# A nanobody interface with glucose-specific EIIA

The site on the glucose-specific EIIA component of the *Salmonella typhi* phosphotransferase system poses a mixed chemical problem. Exposed phenylalanines and valines surround a pair of histidines, with charged side chains at the rim, so a binder must cover a greasy surface without stranding its polar groups.

Target sequence: GLFDKLKSLVSDDKKDTGTIEIVAPLSGEIVNIEDVPDVVFAEKIVGDGIAIKPTGNKMVAPVDGTIGKIFETNHAFSIESDSGIELFVHFGIDTVELKGEGFKRIAEEGQRVKVGDPVIEFDLPLLEEKAKSTLTPVVISNMDEIKELIKLSGSVTVGETPVIRIKK

Starting nanobody: AVQLQASGGGFVQPGGSLRLSCAASGFSIVAYTIGWFRQAPGKEREFVSAIEPLEGDTYYADSVKGRFTISRDNSKNTVYLQMNSLRAEDTATYYCAALKGFRPDVSKAEDYNYWGQGTQVTVSS

The predicted pose of the binder on its target:
Amino acid sequence: GLFDKLKSLVSDDKKDTGTIEIVAPLSGEIVNIEDVPDVVFAEKIVGDGIAIKPTGNKMVAPVDGTIGKIFETNHAFSIESDSGIELFVHFGIDTVELKGEGFKRIAEEGQRVKVGDPVIEFDLPLLEEKAKSTLTPVVISNMDEIKELIKLSGSVTVGETPVIRIKK
Amino acid sequence: AVQLQASGGGFVQPGGSLRLSCAASGFSIVAYTIGWFRQAPGKEREFVSAIEPLEGDTYYADSVKGRFTISRDNSKNTVYLQMNSLRAEDTATYYCAALKGFRPDVSKAEDYNYWGQGTQVTVSS
């Protein structure tokens, strides 16, 4: 009837048709990607997104998908979402130079994961002492497949709080 | 437009060396996995080597390990394949290819979205 059609129209208008939600891969405070002290991230050469000034001690899957790369020094990983979004999470800046100190790999390359599944653990006090910066880019590397990227702000909780919404 | 241009092929005697270049335009190679593949007449295309984005981890097929070295010059937006101790079985058309980001297995040609024109390498006495 008419009410069913109206409900369908409201549902369709508010339905998440192509909106993909990226949750925080680590707890902290959202920071503009342009403020990251590395031109490769700040000028969006790798991709567009946000950074997080971390709290806590773990990085988790921000989407349902498949782990692509976990760097040999365990400071960064990539994940391809089930929806075809490639994400790259890079803890800190120049953190490859720590040669794995402060990081512990939990997931494996090629592993199927769901939002919140652990990927890498980290020792924040050590990394705050030794890293150039702990600001952690969270970027979409296949931006040419994205129609709209909405960046969120504020404090975030690992595995729970959205940081980015994407329309394909 | 994204373009890859492979060059540097030629004729060389066994034991010789060649350096191939893969010049990219329309994108920054620091954000891409760049792979070298080769195809001999009558054979399937096979993986040779790849370099990953950012830190540039490198990968090699078993048949070329120790003889070939992949490298990257970000300022020239170019990837190189240094081929030493060449053998007759290295004779092939060599292609460079690109895929954005990372994959668990860089040797899968079907994952690469952009392909350059080939450059011929012929190793013969």

All structures and binding outcomes here come from computation, not measurement. Numbering runs sequentially along each chain and follows no antibody scheme. Each variant swaps binder residues in the baseline, the best design so far, and is compared with it.

## The rim and the aromatic patch

The first variant combines Ser28Phe in CDR1 with Pro104Phe in CDR3. Ser28 grazes target Ile45, and Pro104 rests on target Gly68 and Gly110. With both swaps, the complex is predicted to form far more readily, and this becomes the baseline. Phe28 lies against target Ile45, and Phe104 against target Glu109 and Gly110. Both rings probably bury more surface, but their contributions cannot be separated.

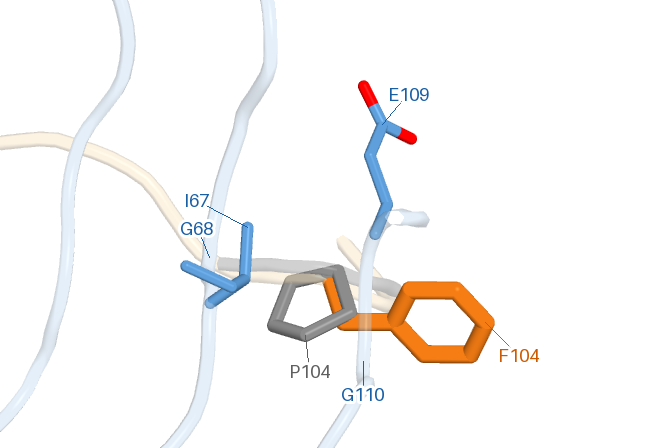
Pro104Phe beside target Ile67, Gly68, Glu109 and Gly110, with the old side chain gray, the new one orange and target residues blue. Throughout, dashed lines are the polar contacts of just the one model drawn; the text counts only contacts that most of the models share.

Ala31Gly and Glu55Asp alter an alanine touching target Ile45 and a glutamate that contacts target Phe71 and Val96 and hydrogen-bonds to His75 and His90. The pair may render the binder less potent, by prediction, and is dropped. Asp55 keeps those partners, while Gly31 only brushes target Val46. The lost methyl group or a looser loop could be responsible.

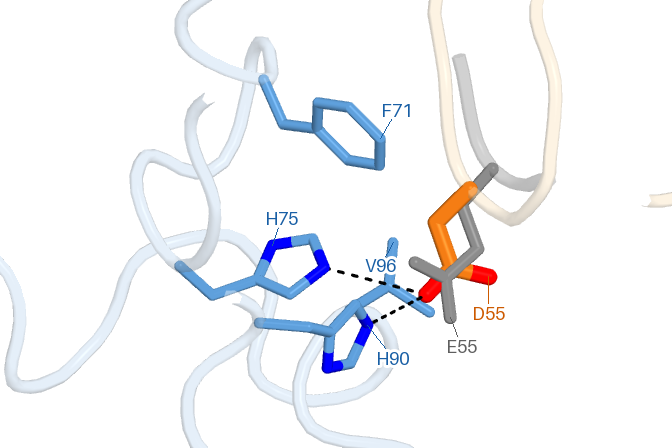
Glu55Asp among target Phe71, His75, His90 and Val96.

Glu52Trp comes with Phe102Val. Glu52 forms a salt bridge with target Lys69, and Phe102 contacts target Lys69, Phe71, Ser78 and Phe88. Swap in both and predicted binding ends up much like that of the baseline, which stays. Trp52 touches Lys69 without the bridge, and Val102 loses Lys69 and Phe71. New packing elsewhere, including binder Pro53 on target Phe88, may compensate.

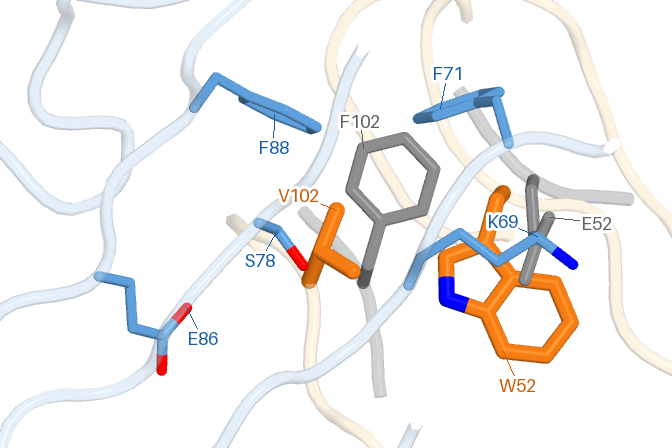
Phe102Val and Glu52Trp with target Lys69, Phe71, Ser78, Glu86 and Phe88.

Glu52Asp and Leu54Ile shorten the acid paired with target Lys69 and reshape a side chain lying on target Val46 and Phe88. They have little effect on modelled binding and are not kept. Both new residues retain these partners, as suits conservative swaps.

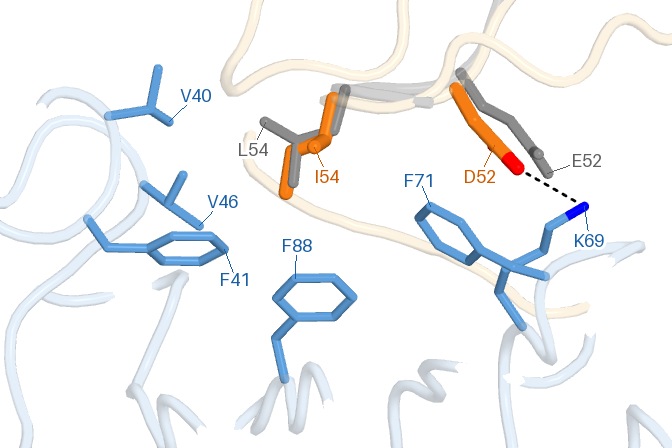
Leu54Ile and Glu52Asp with target Val40, Phe41, Val46, Lys69, Phe71 and Phe88.

Glu110Ser removes a CDR3 charge that has no lasting target contact. It renders the binder neither more nor less potent in the prediction, so the baseline stands. Serine also finds no partner, which probably explains the indifference.

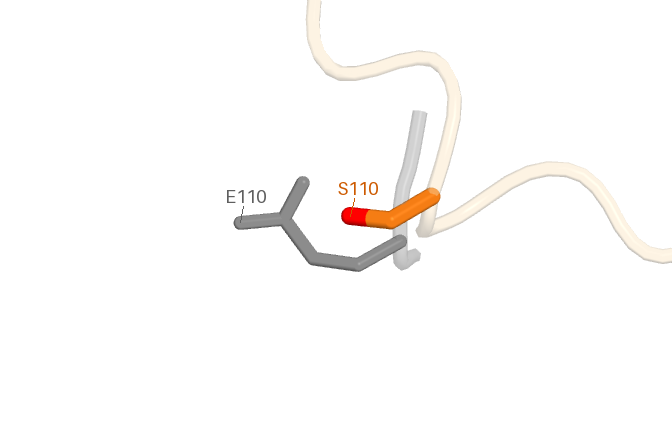
Glu110Ser, with no target residue near enough to draw.

Leu54Phe and Phe102Asn change two residues that share target Phe88, the first also touching Val46 and the second Lys69, Phe71 and Ser78. With these swaps, the complex is predicted to form far less readily, and both are discarded. No reliable binding geometry emerges. Crowding at 54 or a polar amide on the hydrophobic patch is plausible, but neither is isolated.

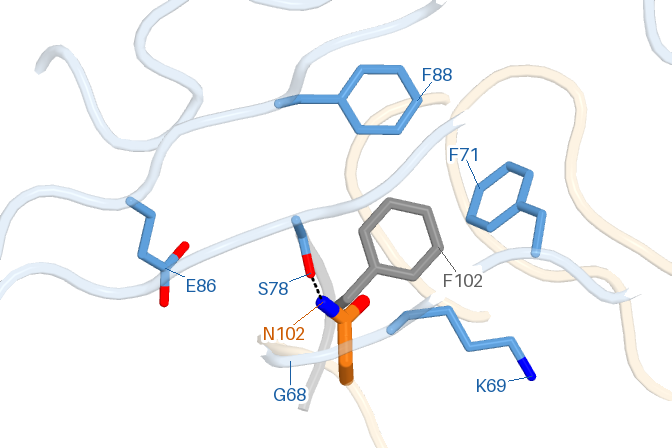
Phe102Asn with target Gly68, Lys69, Phe71, Ser78, Glu86 and Phe88.

## The histidine pair and the surrounding loops

Glu55Asp alone shortens the acid that reaches target His75 and His90. It is expected to leave the binder about equally potent and is not adopted. Aspartate preserves both hydrogen bonds, so either length apparently serves. This points to Ala31Gly, alone or in combination, as the earlier liability.

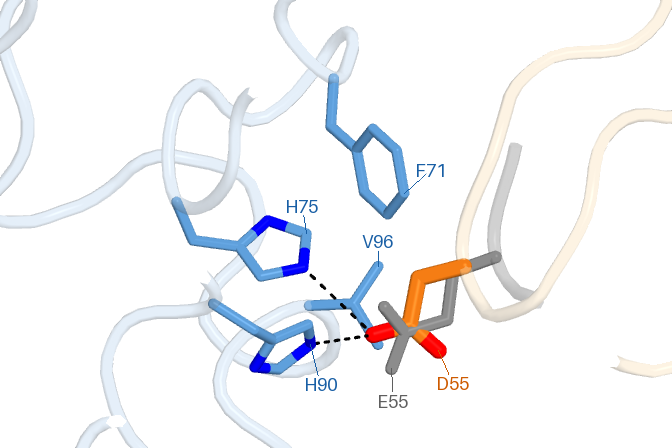
Glu55Asp beside target Phe71, His75, His90 and Val96.

Thr33Val replaces a hydroxyl with a methyl at a CDR1 position lacking any stable target contact. Swap it in and the nanobody ends up a far stronger predicted binder, and the new baseline. Val33 also stays off the target. Binder Leu54, Glu55 and Asp57 gain packing on target Phe41, His75 and Lys69, respectively, while binder Glu52 loses its salt bridge. Valine may settle the neighbouring loops, but similar gains appear in neutral variants, so the contacts do not explain the size of the effect.

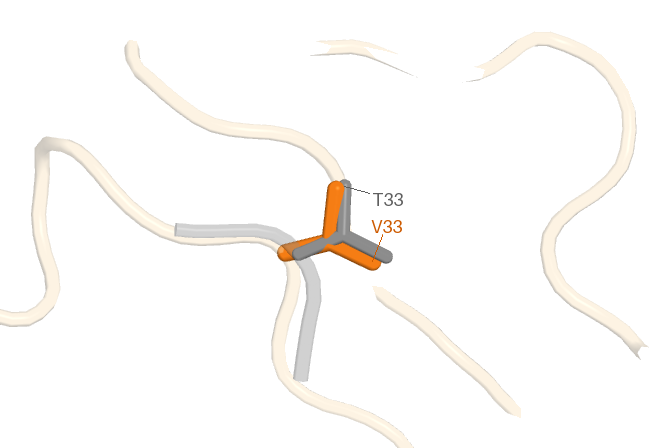
Thr33Val, with no target residue close enough to show.

Lys100His changes a CDR3 residue that hydrogen-bonds to the backbone of target Ser141. It greatly weakens predicted binding, and lysine stays. His100 keeps the bond and touches target Asn142, but binder Ala31 leaves target Ile45 and binder Phe104 leaves target Gly68. The stiffer, mostly neutral ring may disturb how the loops sit.

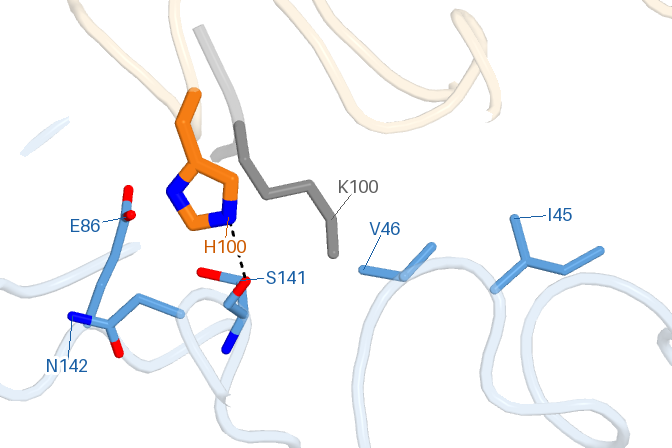
Lys100His with target Ile45, Val46, Glu86, Ser141 and Asn142.

Phe104Tyr adds a hydroxyl to the ring covering target Gly68, Glu109 and Gly110. It renders the binder about as potent as before in the model and is not retained. The contacts are unchanged, suggesting that the hydroxyl adds little.

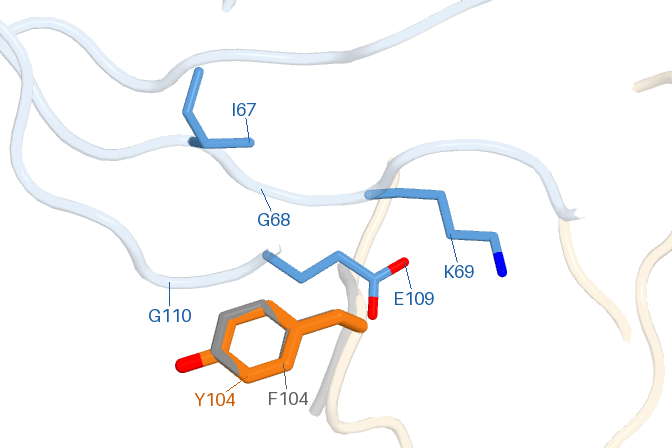
Phe104Tyr against target Ile67, Gly68, Lys69, Glu109 and Gly110.

Glu55Asp returns alongside Ala109Pro. Glu55 engages target Phe71, Val96 and both histidines, whereas binder Ala109 has no persistent partner. With the pair, the complex is predicted to form more readily, and both join the baseline. Asp55 holds the same contacts, Pro109 makes none, and binder Glu52 gains target Phe71. Proline may stiffen CDR3, although Glu55Asp alone is known to be neutral only in an earlier baseline, so the credit remains uncertain.

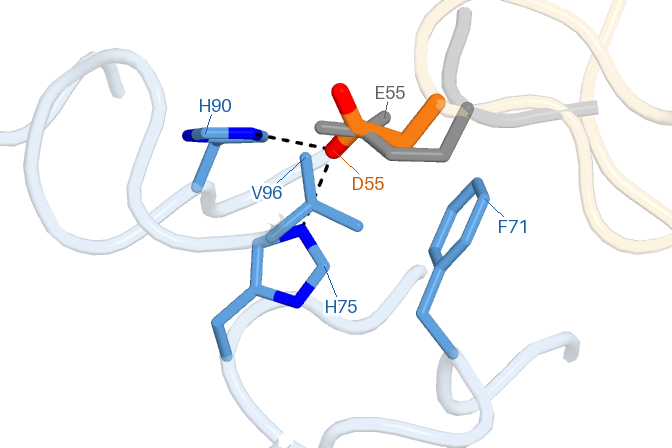
Glu55Asp facing target Phe71, His75, His90 and Val96.

## CDR2 across the centre of the site

Leu54Ile moves the branch point of a side chain now touching target Val40, Phe41, Phe88 and His90. It may render the binder slightly more potent, as modelled, and is carried forward. Ile54 settles on target Val46 and Phe88. Its shape may fit a little better, though no benefit shows in the earlier pairing with Glu52Asp.

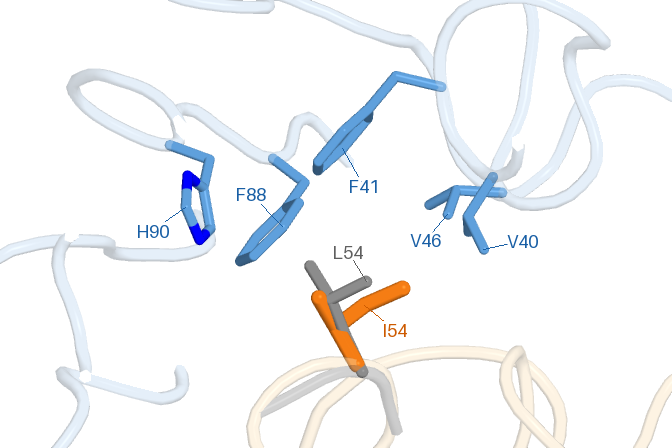
Leu54Ile among target Val40, Phe41, Val46, Phe88 and His90.

Val33Thr and Glu52Asp restore a hydroxyl away from the target and shorten the acid lying on target Lys69 and Phe71. Swap in both and the nanobody ends up a weaker predicted binder, so neither is kept. Asp52 gains a salt bridge to Lys69 and Thr33 has no steady partner, while binder Phe102 loses its backbone hydrogen bond to target Glu86. Given the result for Thr33Val alone, losing valine is the likelier cause.

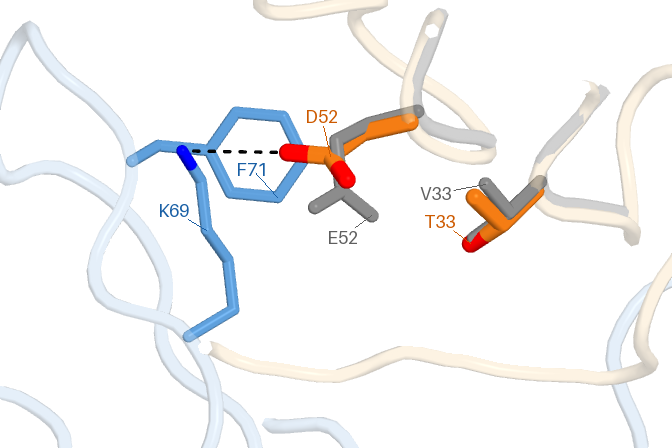
Glu52Asp and Val33Thr with target Lys69 and Phe71.

Asp55Leu and Asp57Ser remove two carboxylates. Asp55 bonds to the target histidines, while Asp57 pairs with target Lys69 and bonds to the backbone of target Glu72, despite that residue's like charge. The swaps sharply weaken computed binding and are rejected. Leu55 still meets target Phe71 and Val96 but loses the histidines, and Ser57 disengages. Lost polar bonds probably explain the drop, though each swap's share is unknown.

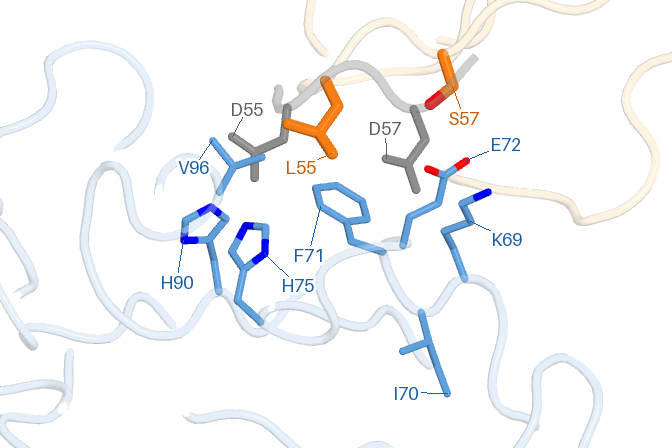
Asp55Leu and Asp57Ser with target Lys69, Phe71, Glu72, His75, His90 and Val96.

## Loop positions bordering the patch

Ala31Gly and Lys108Glu remove the methyl on target Ile45 and reverse a CDR3 charge with no regular target contact. Together they render the binder less potent in the prediction, and the baseline holds. Neither new residue engages the target, although binder Lys100 gains a salt bridge to target Asp144. Glycine is again suspect, but the charge reversal could contribute.

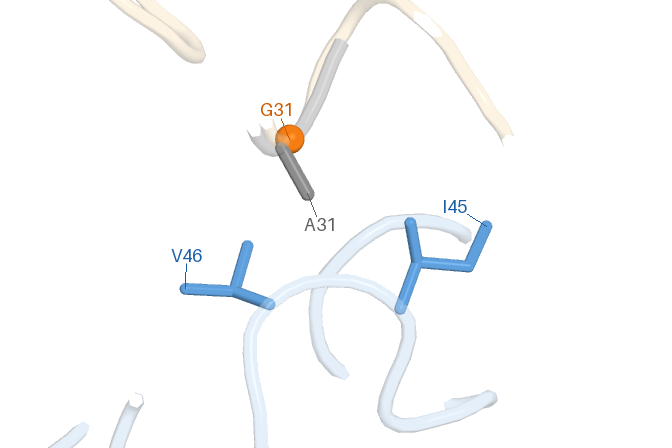
Ala31Gly near target Ile45 and Val46.

Gly101His adds a side chain where CDR3 skims target Glu86 and Ser141. With this swap, the complex is predicted to form slightly less readily, so glycine remains. His101 only grazes target Glu86 and Asn142, and binder Arg103 loses its salt bridge to Glu86, which may account for the small cost.

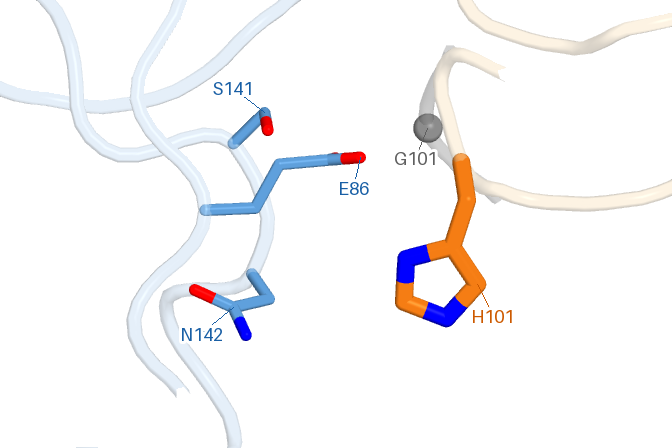
Gly101His near target Glu86, Ser141 and Asn142.

Pro53Gly replaces a CDR2 residue in glancing contact with target Phe71. It is expected to render the binder far less potent and is set aside. Gly53 makes no stable contact, and binder Glu52, Ile54 and Asp57 lose packing on target Lys69, Val46 and Phe71, respectively, though Ile54 finds other partners. Proline probably holds this loop in shape.

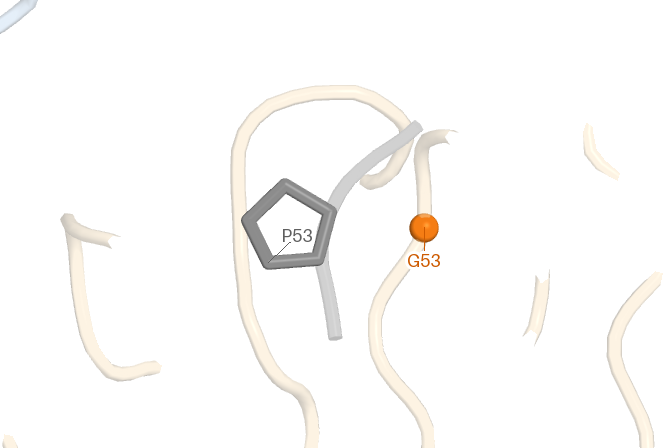
Pro53Gly, with no target residue within drawing range.

Val30Tyr enlarges a CDR1 side chain resting on target Val40. Swap it in and the nanobody ends up a far weaker predicted binder, so valine stays. Tyr30 still meets Val40, but the binder shifts, taking its Phe28 off target Ile45 and its Glu52 off target Lys69 and Phe71. The ring seems too bulky for the original arrangement.

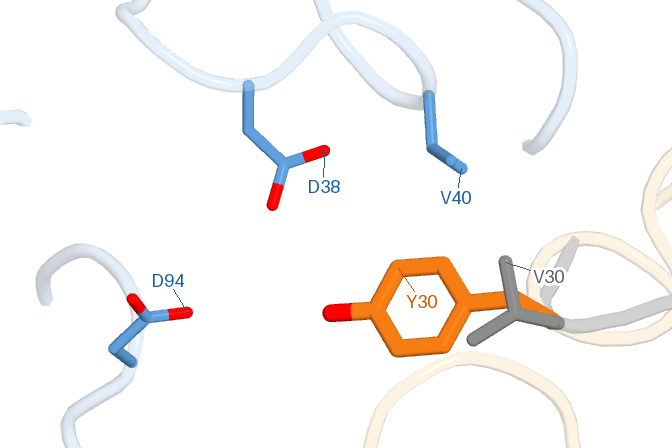
Val30Tyr near target Asp38, Val40 and Asp94, with the old binder laid onto the new pose.

## The whole interface

The best design carries Ser28Phe, Thr33Val, Leu54Ile, Glu55Asp, Pro104Phe and Ala109Pro. It is predicted to bind far better than the starting nanobody, with a confidently modelled interface.

Final sequence: AVQLQASGGGFVQPGGSLRLSCAASGFFIVAYVIGWFRQAPGKEREFVSAIEPIDGDTYYADSVKGRFTISRDNSKNTVYLQMNSLRAEDTATYYCAALKGFRFDVSKPEDYNYWGQGTQVTVSS

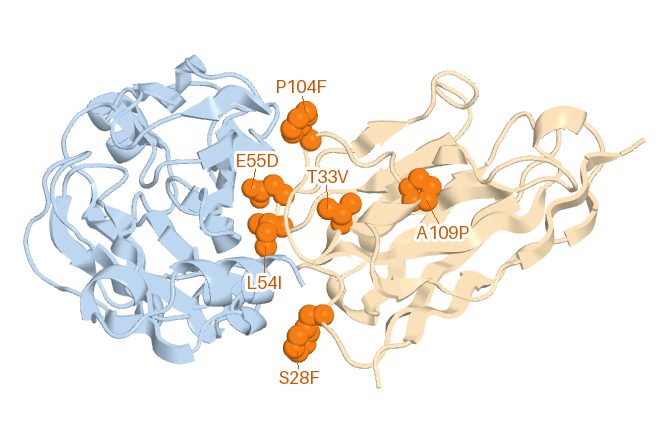
The final complex, with the target pale blue, the binder pale orange and side chains that differ from the start as orange spheres.

The predictions favor hydrophobic cover with well-placed acids. At the centre, binder Ile54 and Phe102 cover target Val46 and Phe88, and an acid at binder position 55 bonds to target His75 and His90. Binder Asp57 and Tyr59 hold target Lys69, while binder Lys100 and Arg103 engage target Ser141 and Glu86, respectively. A salt bridge from binder position 52 appears dispensable. At the rim, aromatic rings at binder positions 28 and 104 are favored as a pair, with tyrosine equally acceptable at 104.

Within the binder's loops, the predictions favor small nonpolar side chains at 30 and 31, valine at 33, glycine at 101, and proline at 53 and possibly 109. They disfavor tyrosine at 30, glycine at 53 and probably 31, histidine at 100, phenylalanine at 54 combined with asparagine at 102, and removing the acids at 55 and 57 together.